Editing a nanobody against a RelE/ParE family toxin

The starting design is a nanobody that sits across a helix and a strand of its target, a type II toxin-antitoxin system RelE/ParE family toxin from Pseudomonadota. All structures and binding outcomes here are computed, not measured.

Target: MTDANPYKLRIPDELASFIRKLHPRIKKHVRYAFETILEDPYSGKALKDELEGLRTFRIKRYRVIYRINKKCSELEIVALGPRKNIYEDTFRIISK

Starting nanobody: QVQLQESGGGLVQPGGSLRLSCAASGRISSHSPLGWFRQAPGKGREFVASISWKVDLTDYTDSVKGRFTISRDNAKNTMYLQMNNLKPEDTATYYCARVRGFPEDATEDDVDHWGQGTQVTVSS

Structure prediction before any mutation:
């Protein structure tokens, strides 16, 4: 039963499969990030320029890129990965 | 909406101990990572320690490992820093902080709320 949390995660199937294969320690950090942004969707930092409208949540060396969908009460997870390439990869994803 | 109030600072001799407390108010602060930063005269604020809201992740700057212990009591919405074997170089204003995320190299840019600070002075 969902208690006081109005948002739900939306994770694309491809990304869910990627997360399932991560090392257990990394999955623990990813789970912490998801739980944190569900509790406070604005805890991530807003991105600018070509990534405007997205937010990044920093956990250790990883970034979770997400979008807040207020109308559907959903947090759309757009990308997840090490900080080195995550913003370039995200741009590639949203550019089609 | 978020208020952070530090307490427990003071004057102590080298080798002594102090326990800092940070009372947080606001529902969001009880679920956000919290940390301690410190600022010595003439220097920027530097990261000391941080703790996740589930108390399953902690991080410390190298110079305090083994001497400082961060802890958190979510029922009281309070974070603590137990400082043992204090040294003159630990002299600083200590700030409670709400941290965005849990990065391995936290800096002032990762902080979205600061407390007022509490002075810790380690001297003979």
């Amino acid at each position: 039963m969902t208690d006081a949390n109005p948002y739900k995660l939306r994770i694309p199937d491809e990304l869910a499969s990627f997360i399932r294969k991560l090392h257990p320690r990394i999955k623990k950090h990813v789970r912490y990030a998801f739980e944190t942004i569900l509790e406070d969707p604005y805890s991530g930092k807003a991105l600018k320029d070509e990534l405007e409208g997205l937010r990044t949540f920093r956990i250790k060396r990883y970034r979770v890129i997400y979008r807040i969908n207020k109308k559907c009460s959903e947090l759309e997870i757009v990308a997840l990965g090490p900080r080195k390439n995550i913003y370039e990869d995200t741009f590639r994803i949203i550019s089609k | 909406q978020v208020q952070l109030q530090e307490s427990g600072g003071g004057l102590v001799q080298p080798g002594g101990s102090l326990r800092l407390s940070c009372a947080a108010s606001g529902r969001i602060s009880s679920h956000s990572p919290l940390g301690w930063f410190r600022q010595a005269p003439g220097k920027g604020r530097e990261f000391v320690a941080s703790i996740s809201w589930k108390v399953d992740l902690t991080d410390y700057t190298d110079s305090v490992k083994g001497r400082f212990t961060i802890s958190r009591d979510n029922a009281k919405n309070t974070m603590y820093l137990q400082m043992n074997n204090l040294k003159p170089e630990d002299t600083a204003t200590y700030y409670c902080a709400r941290v965005r995320g849990f990065p391995e190299d936290a800096t002032e840019d990762d902080v979205d709320h600061w407390g007022q600070g509490t002075q810790v002075t380690v001297s003979s």

Numbering is sequential along each chain, not by an antibody scheme. CDR1 and CDR2 face the target's helix, from K28 to E39, while CDR3 follows the strand and loop from R58 to R61. Each mutant is made from the working design, the best so far, and compared with it. Edited residues are the binder's; the residues they touch are the target's.

1. Take P33→L + S52→G + G101→L + F102→Q. P33 grazes Y32, S52 packs against it, and G101 brushes F57 and R58. F102 rests on I59 and K60, forming backbone hydrogen bonds with R58 and K60. Is predicted binding diminished? Result: Yes, greatly. No reliable pose emerges, and no edit can be blamed individually.

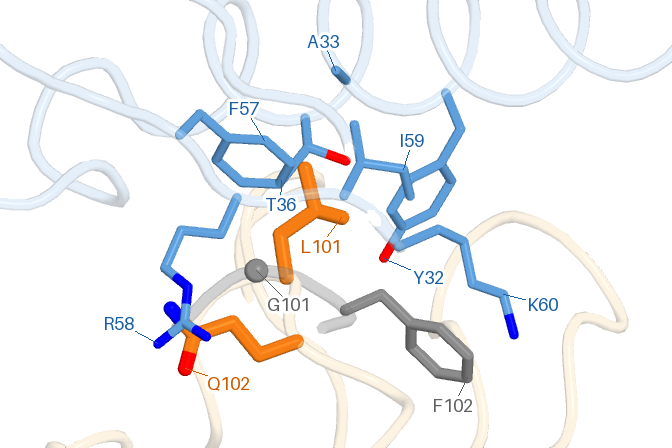
F102→Q and G101→L overlaid on the earlier pose near target F57 to K60, with old side chains gray, new ones orange and target residues blue. Dashes in these pictures mark polar contacts in a single prediction; only those that persist from model to model count as bonds in the text.

2. Consider I28→N + P33→F + P103→Y + D110→K. I28 has no steady contact, P33 skims Y32, P103 packs against R58, and D110 forms a salt bridge with R58. How does the mutant compare? Result: It is predicted to bind far worse. Its placement is uncertain; lysine facing R58 may add repulsion.

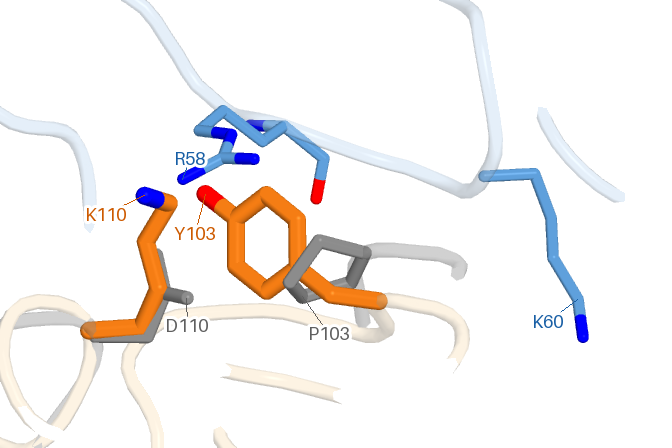
P103→Y and D110→K overlaid on the earlier pose, with target R58 and K60.

3. In H31→Y + P33→F + F102→Q + E104→Q, the original residues touch E39, Y32 (lightly), R58 to K60, and K60 and R61, respectively. Is this mutant worth pursuing? Result: No, predicted binding is worse. It docks ambiguously, perhaps partly because it loses an aromatic ring and an acid beside a basic loop.

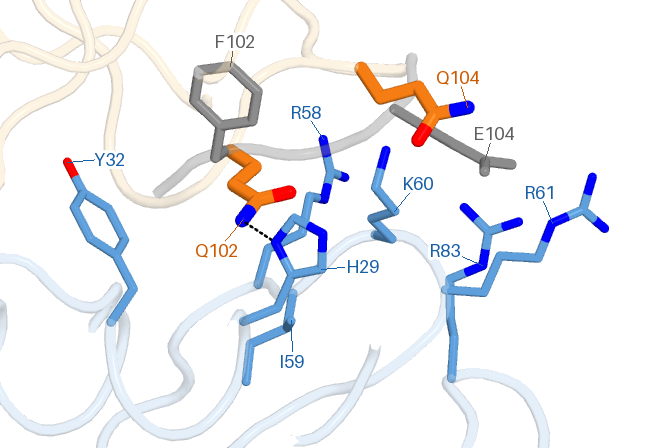
F102→Q and E104→Q with target R58 to R61 and R83.

4. E104→D shortens a CDR3 acid that lies against K60 and R61. Is predicted binding diminished? Result: Yes. The model finds no dependable pose. Charge is preserved, so reach or loop shape may matter in this setting.

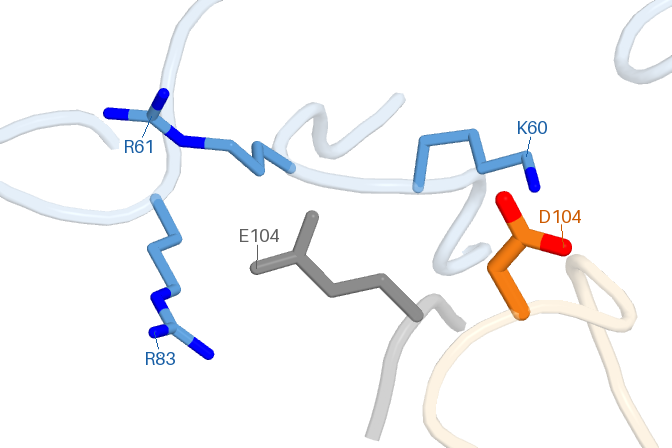
E104→D overlaid on the earlier pose, with target K60, R61 and R83.

5. I28→N makes a CDR1 residue polar; the isoleucine has no lasting contact with the target. How does the mutant compare with the working design? Result: It is expected to bind worse. Its position is unresolved, and the contacts offer no explanation.

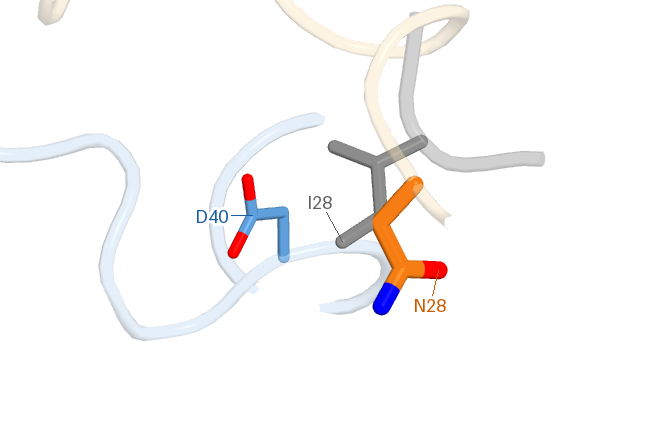
I28→N with target D40.

6. D110→N neutralizes the CDR3 acid paired with R58. Is it worth pursuing? Result: No, modelled binding is worse. No convincing complex forms. Asparagine is similar in size but cannot make a salt bridge, so the charge probably matters.

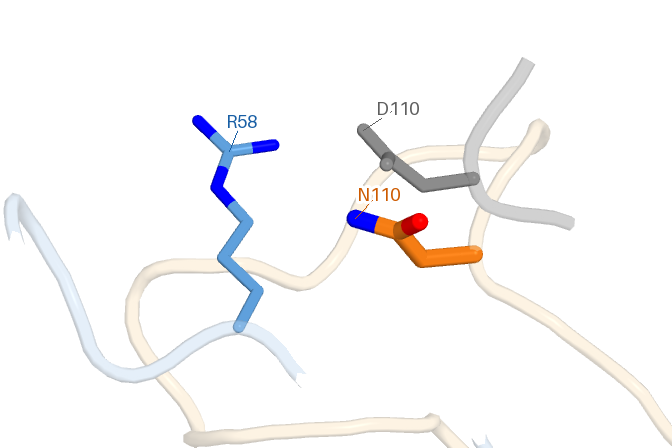
D110→N with target R58.

7. I28→G removes a side chain that makes no steady target contact. Is predicted binding diminished? Result: Yes, and the pose is uncertain. Since asparagine also fares worse, isoleucine may support CDR1's shape from within.

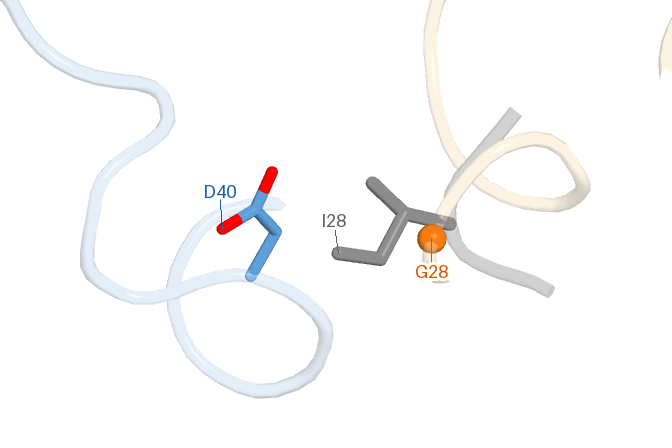
I28→G overlaid on the earlier pose, with target D40.

8. Now take H31→L + S52→V + K54→G + G101→D. H31 packs against E39 and S52 against Y32, K54 forms a salt bridge with E35, and G101 grazes the strand. How does the mutant compare? Result: It is predicted to bind worse. It has no clear placement; removing lysine's charge is one possible cause among several.

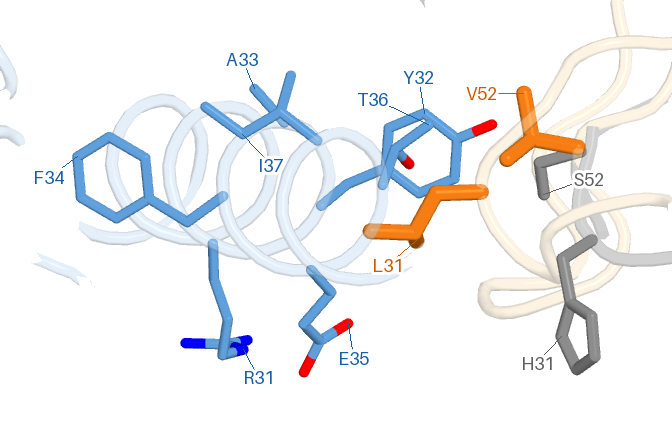
H31→L and S52→V overlaid on the earlier pose, with target R31 to I37.

9. F102→R replaces the ring on I59 and K60, where CDR3 pairs its backbone with the target's. Is it worth pursuing? Result: No, predicted binding is far worse. No trustworthy pose remains. Arginine likely sacrifices hydrophobic packing while bringing positive charge to an already basic surface.

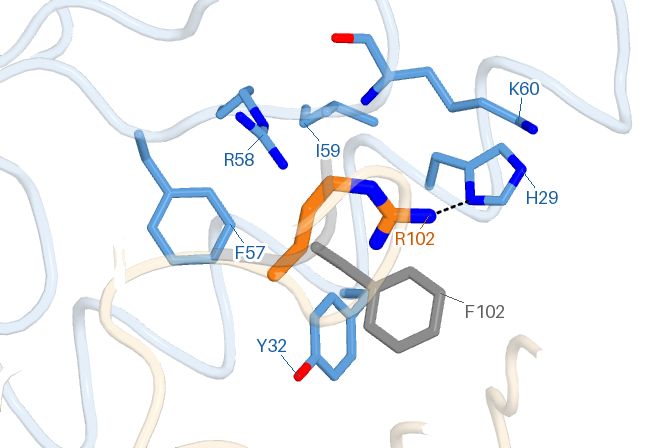
F102→R with target Y32 and F57 to K60.

10. S52→K lengthens a small CDR2 residue that sits against Y32. Is predicted binding diminished? Result: Yes. The docking becomes uncertain, plausibly because a long, charged side chain has little room beside the tyrosine.

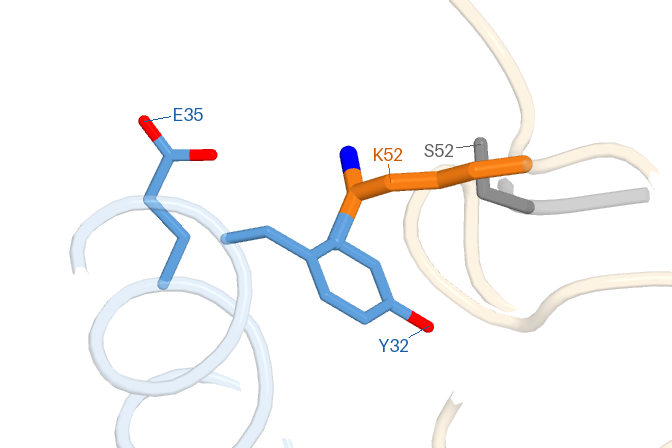
S52→K with target Y32 and E35.

11. T58→M changes a CDR2 residue that only brushes K60. How does the mutant compare? Result: It is expected to bind comparably, and the working design stays. Methionine touches K60 just as lightly, suggesting that this side chain contributes little.

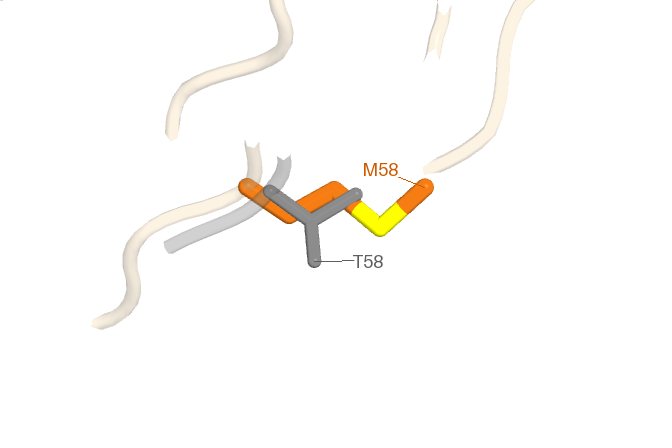
T58→M, with no target residue close enough to draw.

12. V55→Y enlarges a CDR2 residue with no steady target contact. Is it worth pursuing? Result: Yes, it is predicted to bind better and becomes the working design. Y55 packs against K28, R31, Y32 and E35, hydrogen-bonds to E35, and makes a backbone hydrogen bond to K28. Binder W53 and K54 also gain packing against E35. The ring apparently covers helix surface that valine cannot reach.

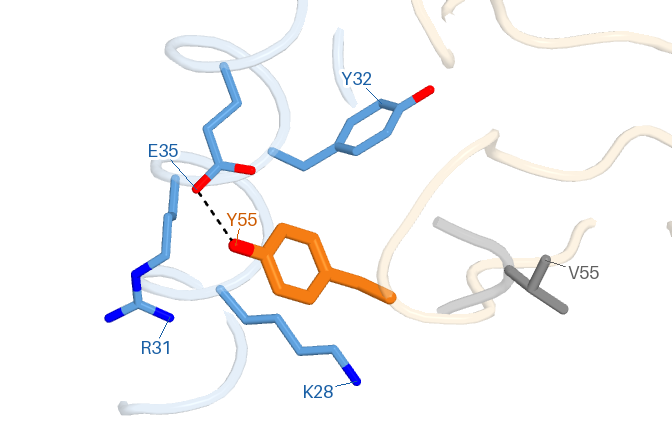
V55→Y with target K28, R31, Y32 and E35, the old binder overlaid on the new pose.

13. E104→D is now made with Y55 present. Here the glutamate packs against K60 and R61 and shares a backbone hydrogen bond with K60. Is predicted binding diminished? Result: Yes, greatly. No firm pose is found; the added helix contacts apparently cannot compensate for the shorter acid.

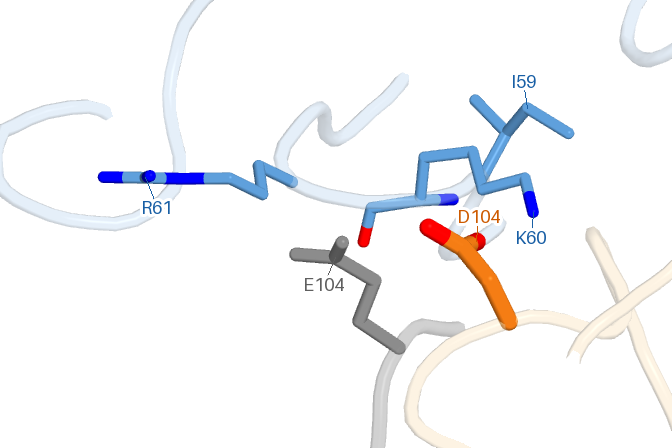
E104→D overlaid on the earlier pose, with target I59, K60 and R61.

14. Consider K54→Y + Y55→E + R100→Y + G101→Q. K54 pairs with E35, Y55 spans the helix, R100 hydrogen-bonds to Y42's backbone, and G101 skims the strand. How does the mutant compare? Result: It is predicted to bind far worse. Its placement is unreliable. Losing the binder's ring and salt bridge at the helix could contribute, though neither loss is isolated.

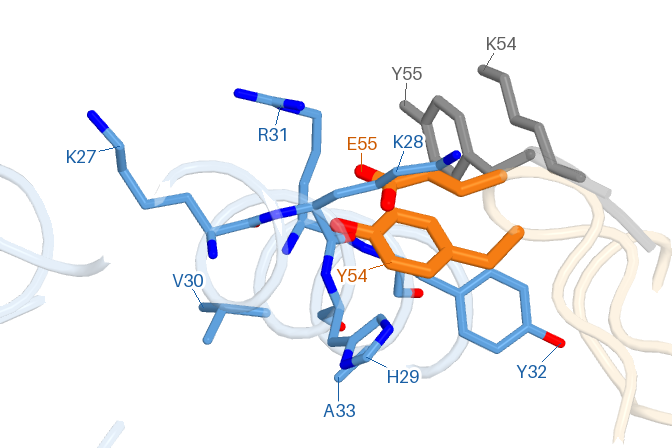
Y55→E and K54→Y overlaid on the earlier pose, with target K27 to A33.

15. G101→E adds an acid where CDR3 lightly touches F57 and R58. Is it worth pursuing? Result: Yes, predicted binding improves, and the edit joins Y55 in the working design. E101 packs against both residues, forms a salt bridge with R58 and hydrogen-bonds to its backbone. Binder D59 gains a salt bridge with K60 and F102 meets Y32, while E104 loses its backbone bond to K60. Glutamate's reach and charge probably both help; leucine, aspartate and glutamine appear here only alongside other edits, so they cannot be judged separately.

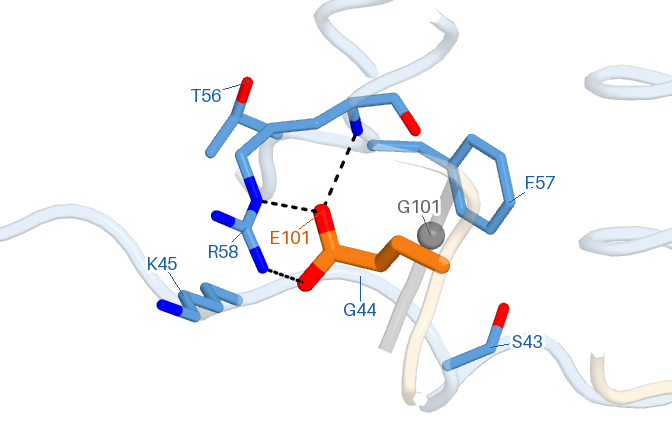
G101→E with target K45, F57 and R58.

16. Take H31→N + S52→A + V99→L + E104→D. H31 touches E39, S52 touches Y32, V99 has no steady contact, and E104 packs against K60 and R61, forming a salt bridge with R61. Is predicted binding diminished? Result: No, it is enhanced, and all four edits are kept. N31 adds a hydrogen bond to E39, A52 still meets Y32, and L99 makes no steady contact. D104 trades the R61 salt bridge for one with R83 and restores the backbone bond to K60. Binder R100 and E101 gain salt bridges with D40 and K45, respectively, while L57 loses packing against K28 and F102 against Y32. No single edit earns the credit, and aspartate's effect at 104 seems to depend on its surroundings.

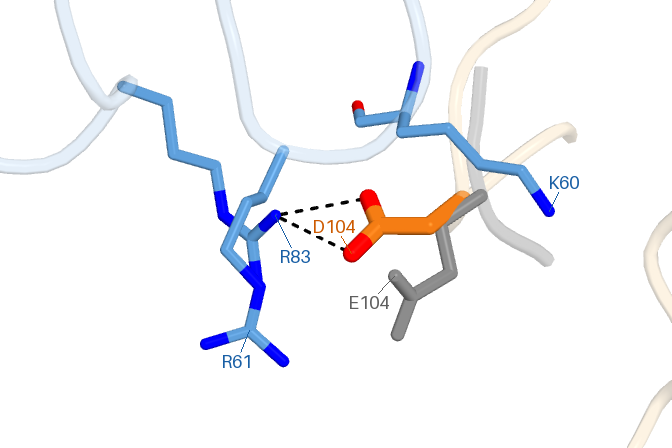
E104→D with target K60, R61 and R83.

The best design overall carries H31→N + S52→A + V55→Y + V99→L + G101→E + E104→D. It is predicted to bind far better than the start, with a confidently modelled interface.

Final nanobody: QVQLQESGGGLVQPGGSLRLSCAASGRISSNSPLGWFRQAPGKGREFVASIAWKYDLTDYTDSVKGRFTISRDNAKNTMYLQMNNLKPEDTATYYCARLREFPDDATEDDVDHWGQGTQVTVSS

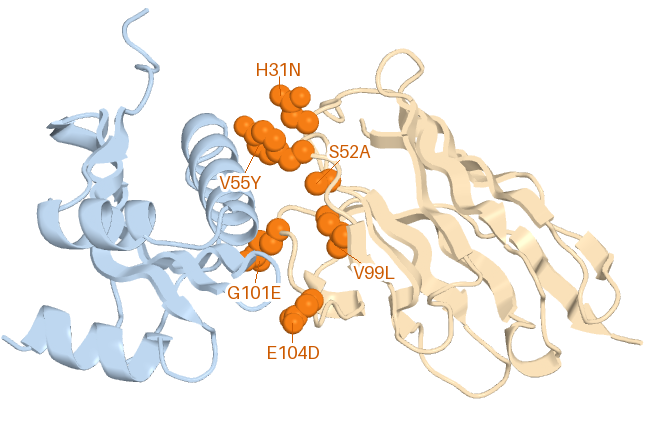
The final complex, with the target pale blue, the binder pale orange and side chains changed from the start as orange spheres.

What does this target want? Along its helix, the predictions favor tyrosine at binder position 55, a small residue at 52 beside target Y32, lysine at 54 for target E35, and a hydrogen-bonding residue at 31 for target E39. Along its strand and basic loops, they favor the binder's hydrophobic F102, with its backbone pairing, flanked by acids: E101 and D110 for target K45 and R58, and D104 and D105 for target R83 and R63. They argue against lysine at binder position 52, arginine at 102, neutralizing D110, making I28 polar or tiny, and shortening E104 without the accompanying edits.